A nanobody against an Acinetobacter Sel1 repeat protein

The surface we are looking at belongs to a Sel1 repeat family protein from an unclassified Acinetobacter. It lies toward the C-terminal end of the chain shown, and consists mostly of helices, with a little connecting loop. Our binder is a nanobody of 115 residues. Every structure and outcome here comes from a structural model, so the effects are plausible predictions that nobody has measured.

The target sequence: MNFRLYFLPLVIVFFLSSCSSSSSEPLILSEQQEKNILNEYKGLLEKKKYEKAYKKLLTLENVNNISSYAKNELGNFYENGIYVDKNLDSALKYYAEAGNENYIPAIYNVGRVRLEQGYYTEAASIFKEIENRFLS

The starting nanobody: QVQLQESGGGLVQAGGSLRLSCAVSGIRFFLGIFYWYRQAPGKQRELVAIIDVANGTKYADSAKGRFTISRDNTKNTVYLQMDNLKPEDTAVYYCNALYQSENYWGQGTQVTVSS

Predicted starting complex, target first:
């Protein structure tokens, strides 16, 4: 059980907005730095270096313009059990964090996981919201 | 505009039960984290229960074993089932949502437990 990921962010975020013991300030990177970091991560995936890829994603959660992408990728690791044990609850939490940053692929992924869990009406509602946003 | 509207409060005898509802609009409900708080006259507002996006729950010690938070993502509603109510549970109960790093509050519903 990955005690650190599952327990600490949930407790700190939900109970104490002003008393969070520590949170890193978001890093702001140049556009070229972002591309380099993302290319490095994608290279790790292509070489199936999943432990390194996972640990890289953890460092990117607090990087401003990459945060949502990294969280969505972490959701995928938990959904599919890549390097970590498969855990749909952890996947949903990561996807929801990215979705709350308006990262549309993560919102789609919440709907897809709900569909897989058999919550068909809920999933359909999520997909309809995404579709209406693109059609308007 | 985000709106939270509580209902289901009222007067109940000690040992009784009530179910509070919180209807939520103006946010993507399925992404929200929801809380119940309560505030008795002359006291500080205190957390009662939390429910996250994966239906994970957490309770204050005073609520454990008696209260149950739940959510229905198809009805955009959060619930608080309160069983075995005690006079010390008398308070205004508030629904709260954390959404996109902002907190949103309902107006509250009065729960009064008579001995």
């Amino acid at each position: 059980m990955n005690f650190r990921l599952y327990f600490l962010p949930l407790v700190i975020v939900f109970f104490l907005s002003s008393c969070s013991s520590s949170s890193s300030e978001p890093l702001i990177l140049s556009e070229q730095q972002e591309k380099n970091i993302l290319n490095e991560y994608k290279g790790l995936l292509e070489k199936k270096k999943y432990e390194k890829a996972y640990k890289k994603l953890l460092t990117l959660e607090n990087v401003n313009n990459i945060s949502s992408y990294a969280k969505n990728e972490l959701g995928n690791f938990y959904e599919n059990g890549i390097y970590v044990d498969k855990n749909l609850d952890s996947a949903l939490k990561y996807y929801a964090e990215a979705g709350n940053e308006n990262y549309i692929p993560a919102i789609y992924n919440v709907g897809r996981v709900r569909l897989e869990q058999g919550y068909y009406t809920e999933a359909a509602s999520i997909f309809k919201e995404i579709e209406n946003r693109f059609l308007s | 505009q985000v709106q939270l509207q509580e209902s289901g409060g009222g007067l109940v005898q000690a040992g009784g039960s009530l179910r509070l509802s919180c209807a939520v609009s103006g946010i993507r409900f399925f992404l929200g984290i929801f809380y119940w708080y309560r505030q008795a006259p002359g006291k500080q507002r205190e957390l009662v229960a939390i429910i996250d996006v994966a239906n994970g729950t957490k309770y204050a010690d005073s609520a454990k074993g008696r209260f149950t938070i739940s959510r229905d993502n198809t009805k955009n509603t959060v619930y608080l089932q309160m069983d075995n109510l005690k006079p010390e549970d008398t308070a205004v109960y508030y629904c709260n949502a954390l959404y996109q790093s902002e907190n949103y509050w309902g107006q509250g519903t009065q729960v009064t437990v008579s001995s």

Residues are numbered sequentially along each chain, without an antibody numbering scheme. Substitutions are always in the nanobody, and each variant is compared with the incumbent, the best design so far. We begin with a nanobody that the model cannot place on the target with confidence.

1. Ile33Trp ranks about level with the incumbent. This CDR1 substitution trades a branched aliphatic side chain for a large indole ring. Tryptophan can bury a lot of surface, but here it finds no consistent partner on the target, and we keep the starting design.

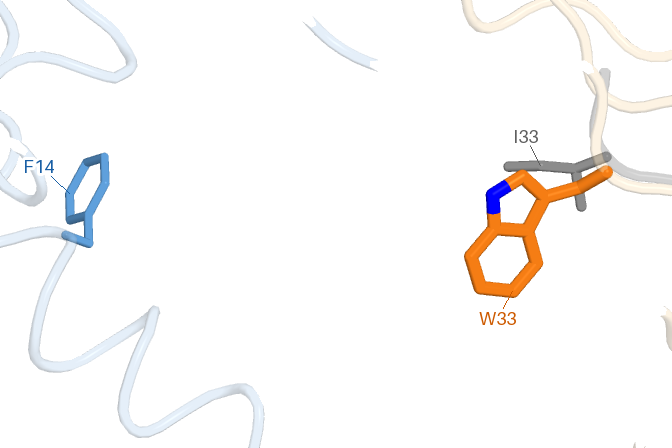
Ile33Trp is shown with target Phe14, with the old side chain in gray, the new one in orange and target residues in blue, as in all the close-ups. Only one of the repeated predictions is pictured each time, with dashes for its possible hydrogen bonds; a bond that most other predictions lack is treated as absent in the text.

2. Leu98Gly leaves the ranking essentially unchanged. Glycine removes a hydrophobic side chain from CDR3 and frees the backbone. The nanobody's position remains uncertain, and the incumbent stays.

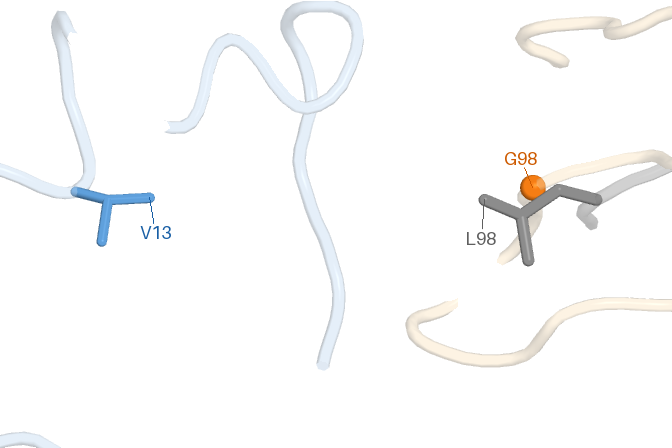
Leu98Gly is shown with target Val13.

3. Gln100Tyr ranks worse. In CDR3, a flexible amide gives way to a bulkier aromatic ring. Neither version docks reliably, so there are no contacts to explain the decline.

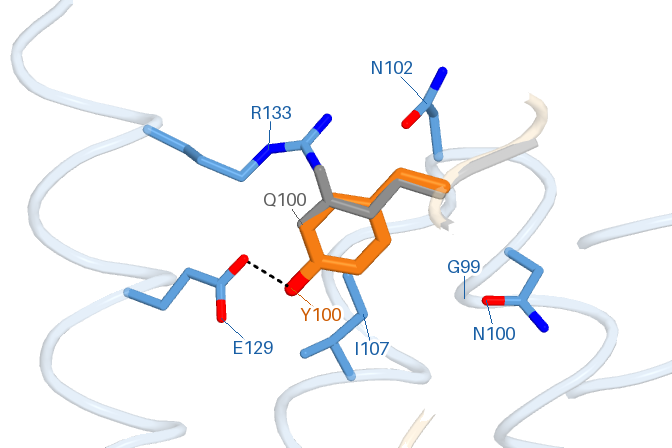
Gln100Tyr is shown with target Gly99, Asn100, Asn102 and Ile107, with the old binder overlaid on the new pose.

4. Leu31Glu + Ala54Gln is less likely to bind, by the model. CDR1 exchanges a hydrophobic residue for an acid, while CDR2 gains a longer, polar side chain. The placement stays unresolved, and we cannot divide the loss between the two.

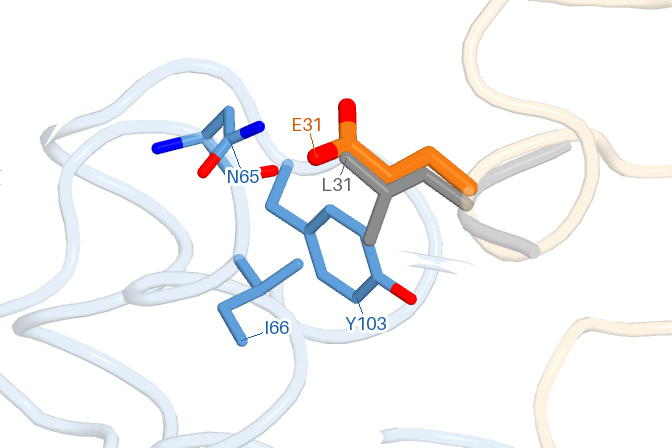
Leu31Glu is shown with target Asn65, Ile66 and Tyr103, with the old binder overlaid on the new pose.

5. Lys58Arg + Tyr99Trp is inferior by the score. Both substitutions conserve character, keeping a positive charge in CDR2 and an aromatic ring in CDR3, and both add size. The extra bulk brings no defined interface, and the pair is dropped.

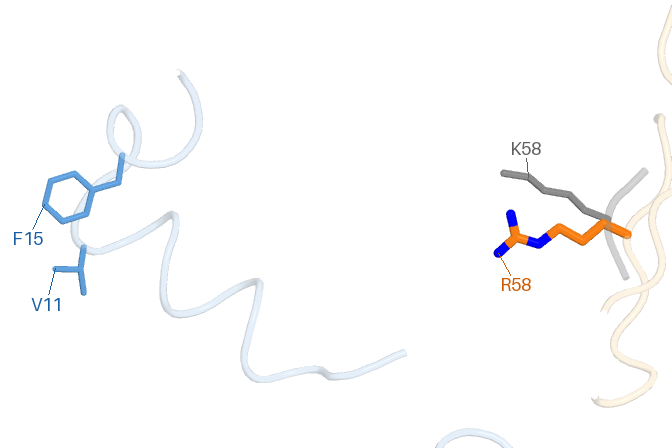
Lys58Arg is shown with target Val11 and Phe15.

6. Ile33Phe is expected to reduce affinity. This CDR1 position has now held two aromatic rings, and neither helps. With no trustworthy complex, we cannot say why phenylalanine fares worse than the larger tryptophan.

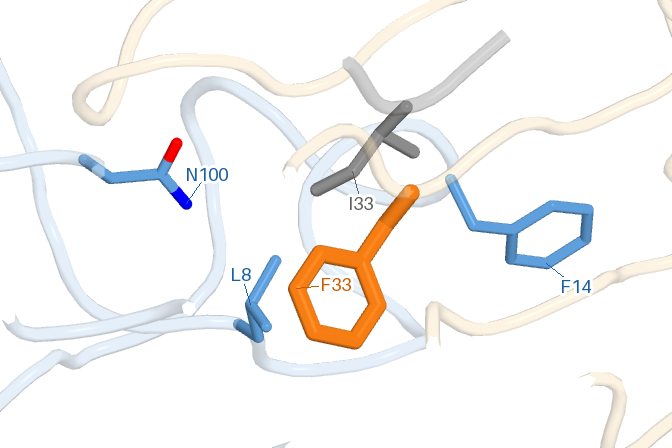
Ile33Phe is shown with target Leu8, Phe14 and Asn100.

7. Tyr35Trp + Ala54Lys ranks below the incumbent. One substitution enlarges a ring at the end of CDR1, and the other puts a long, positive side chain in CDR2. The model still settles on no binding mode, so the cause is open.

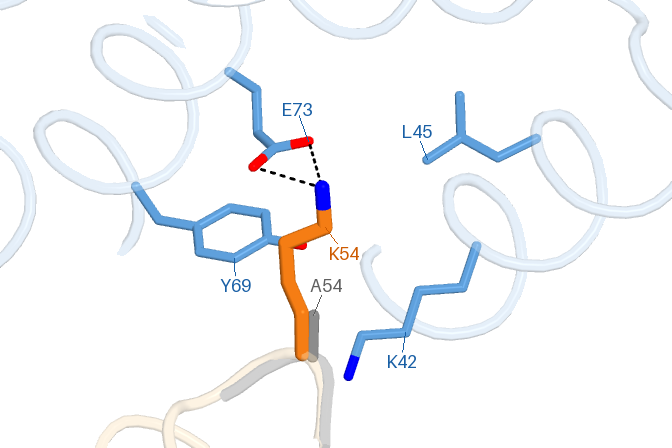
Ala54Lys is shown with target Lys42, Leu45, Tyr69 and Glu73, with the old binder overlaid on the new pose.

8. With Ile33Phe + Ala54Leu, the modelled interface deteriorates. CDR1 and CDR2 both gain hydrophobic bulk, yet the docking remains unsettled. Phenylalanine already loses on its own, so we can only say that leucine fails to rescue it.

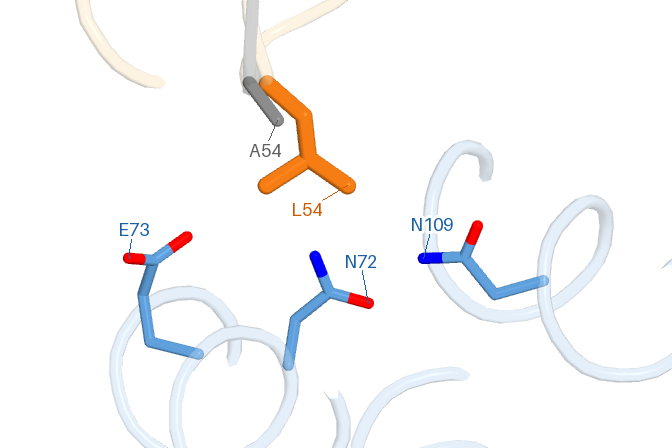
Ala54Leu is shown with target Asn72, Glu73 and Asn109, with the old binder overlaid on the new pose.

9. Asp52Leu + Leu98Tyr is predicted to reduce affinity. CDR2 gives up a negative charge for a nonpolar side chain, and CDR3 gains a phenol ring. There are no dependable contacts before or after to tell us which matters.

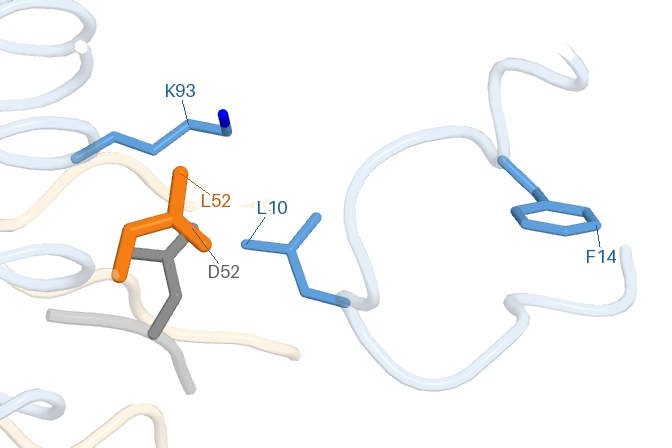
Asp52Leu is shown with target Leu10, Phe14 and Lys93.

10. Leu31Thr + Gln100Arg ranks worse. The CDR1 residue becomes smaller and more polar, and CDR3 acquires a positive charge. Both positions have featured in losing variants before, but the placement is too uncertain to supply a reason.

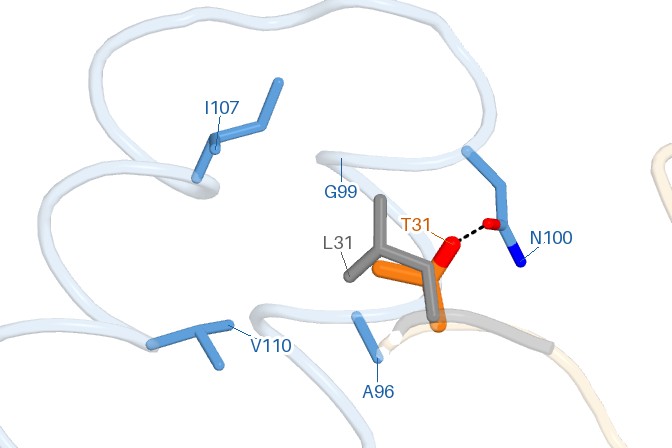
Leu31Thr is shown with target Ala96, Gly99, Asn100, Ile107 and Val110.

11. Tyr35Asn + Leu98Ile makes no real difference to the ranking. A small amide replaces the ring in CDR1, and the CDR3 leucine becomes its beta-branched isomer. Neither new residue holds a lasting contact with the target, and the starting design remains the incumbent.

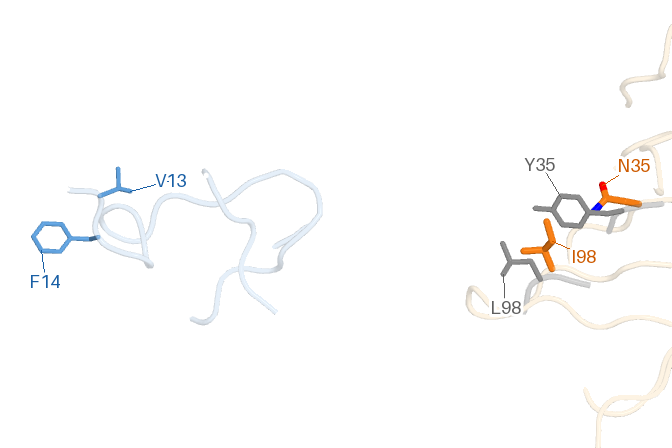
Leu98Ile + Tyr35Asn is shown with target Val13 and Phe14.

12. Phe30Tyr is expected to enhance affinity. With phenylalanine at this CDR1 position, the model has no firm placement for the nanobody. With tyrosine, the residue rests against target Ile107 and Ile126 and forms a hydrogen bond to target Glu129.

The only chemical difference is one hydroxyl group, and this substitution comes alone, so it earns the credit. Tyrosine seems to suit a spot where hydrophobic side chains border a carboxylate: the ring can cover the isoleucines while the hydroxyl donates to the acid. That directional bond may help fix the orientation. Tyr30 is carried forward in the new incumbent.

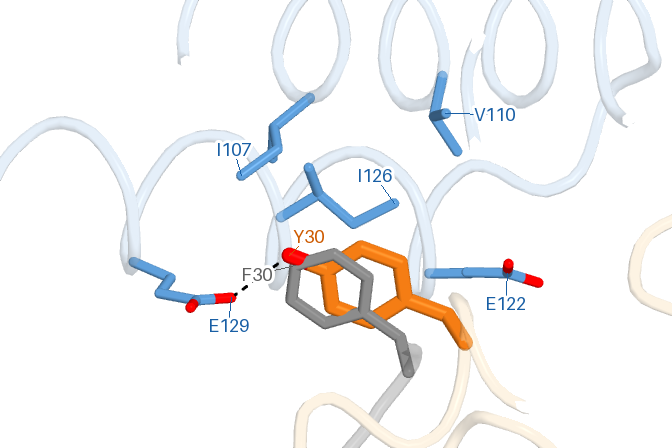
Phe30Tyr is shown with target Ile107, Val110, Glu122, Ile126 and Glu129.

13. Phe34Met + Leu98Glu is superior by the score. A flexible thioether replaces a ring in CDR1, and an acid replaces leucine in CDR3. Neither position engages the target consistently, before or after. The new contact appears in the framework, where nanobody Thr74 now lies against target Glu122.

The substitutions may shift the loops or the way the nanobody sits, but their own contacts do not explain the gain, and neither is tested alone. Both join the incumbent.

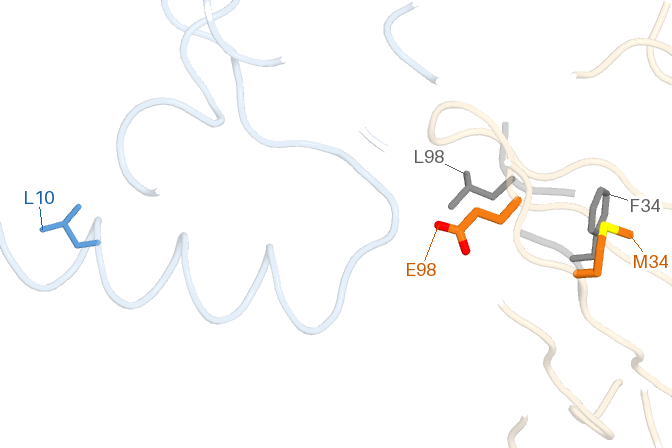
Leu98Glu + Phe34Met is shown with target Leu10.

14. With Tyr99Ser + Ser101Lys, the modelled interface improves. Both positions are in CDR3. Nanobody Tyr99 only grazes target Asn100, whereas Ser99 forms a hydrogen bond with it. Position 101 has no persistent contact as either serine or lysine. Elsewhere, nanobody Leu31 comes to rest against target Val110, while nanobody Ala54 loses touch with target Leu92.

A short hydroxyl side chain plausibly meets this target loop better than a large ring, which would fit the earlier loss with tryptophan at 99. Both of those variants carry a second substitution, however, so serine cannot take sole credit. The pair is carried forward.

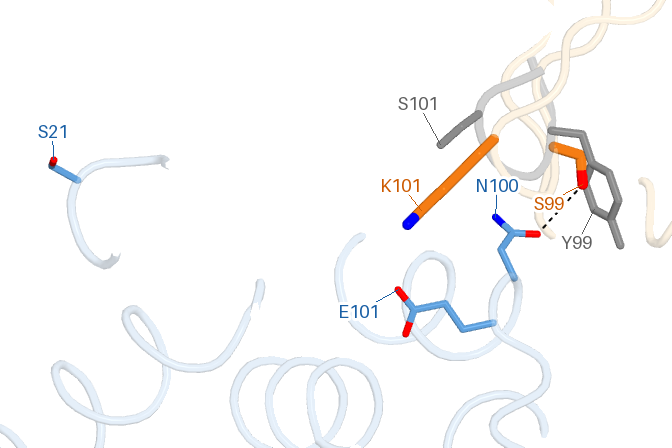
Tyr99Ser + Ser101Lys is shown with target Ser21, Asn100 and Glu101.

15. Phe29Pro + Gln100Asn ranks far worse. In the incumbent, Phe29 in CDR1 has no stable target contact, and Gln100 in CDR3 leans against target Asn100. After the substitutions, the model can no longer place the nanobody with confidence.

Proline restricts the backbone right beside Tyr30 and could distort that loop. Asparagine keeps the amide but is one methylene shorter, and may fall short of the target. Either or both could be responsible, and neither is kept.

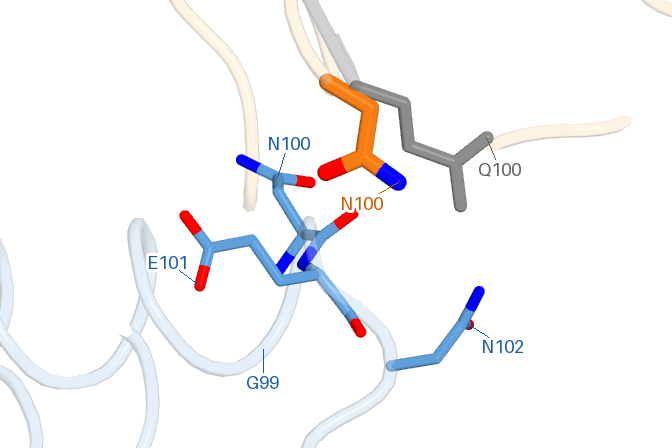
Gln100Asn is shown with target Gly99, Asn100, Glu101 and Asn102, with the variant overlaid on the earlier design's pose.

The best design overall is variant 14, which carries Phe30Tyr + Phe34Met + Leu98Glu + Tyr99Ser + Ser101Lys. It ranks far better than the start, although its predicted interface is only moderately confident.

The final sequence: QVQLQESGGGLVQAGGSLRLSCAVSGIRFYLGIMYWYRQAPGKQRELVAIIDVANGTKYADSAKGRFTISRDNTKNTVYLQMDNLKPEDTAVYYCNAESQKENYWGQGTQVTVSS

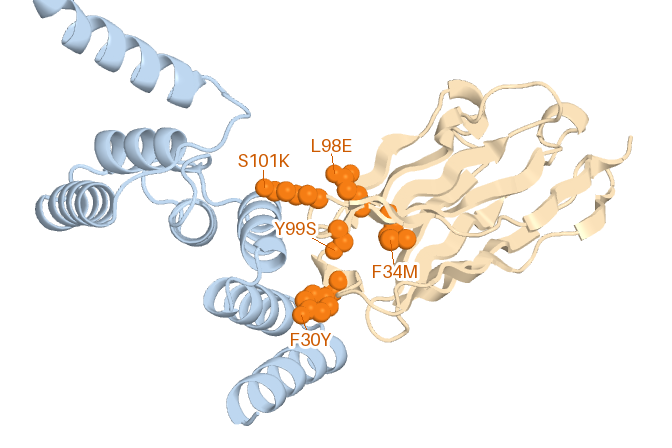
The whole final complex is shown with the target in pale blue, the binder in pale orange and the side chains that differ from the start as orange spheres.

So what does this target want from a binder? Above all, the predictions favor a CDR1 that combines hydrophobic packing with well-placed polar groups. Position 30 has the clearest evidence: tyrosine covers target Ile107, Val110 and Ile126 and hydrogen bonds to target Glu129. Beside it, nanobody Leu31 supplies a nonpolar side chain against target Ala96, Gly99, Asn100 and Val110, with a backbone hydrogen bond to that asparagine. Nanobody Arg28 suggests a long, positive side chain at its position. It touches target Ile107, hydrogen bonds to target Asn102 and forms a salt bridge with target Glu129, though it also sits near the like charge of target Arg133.

In CDR2, the modelled complex suits an acid at 52, paired with target Lys93, followed by compact nonpolar residues. Nanobody Val53 contacts target Lys93 and Ala96 and makes a backbone hydrogen bond to target Arg114, while nanobody Ala54 meets target Asp89. In CDR3, the predictions favor a small hydroxyl at 99 and glutamine at 100, both directed at target Asn100. The framework contributes small polar residues, with Asn73 hydrogen bonding to target Glu122 and Thr74 resting against target Thr121 and Glu122.

The predictions argue against phenylalanine at 30 or 33, tyrosine at 100, and especially proline at 29 combined with asparagine at 100. Polar residues at 31, larger ones at 54 and removal of the acid at 52 also look unpromising. Those appear only in paired substitutions, made before the nanobody has a settled position, so treat them as tentative cautions.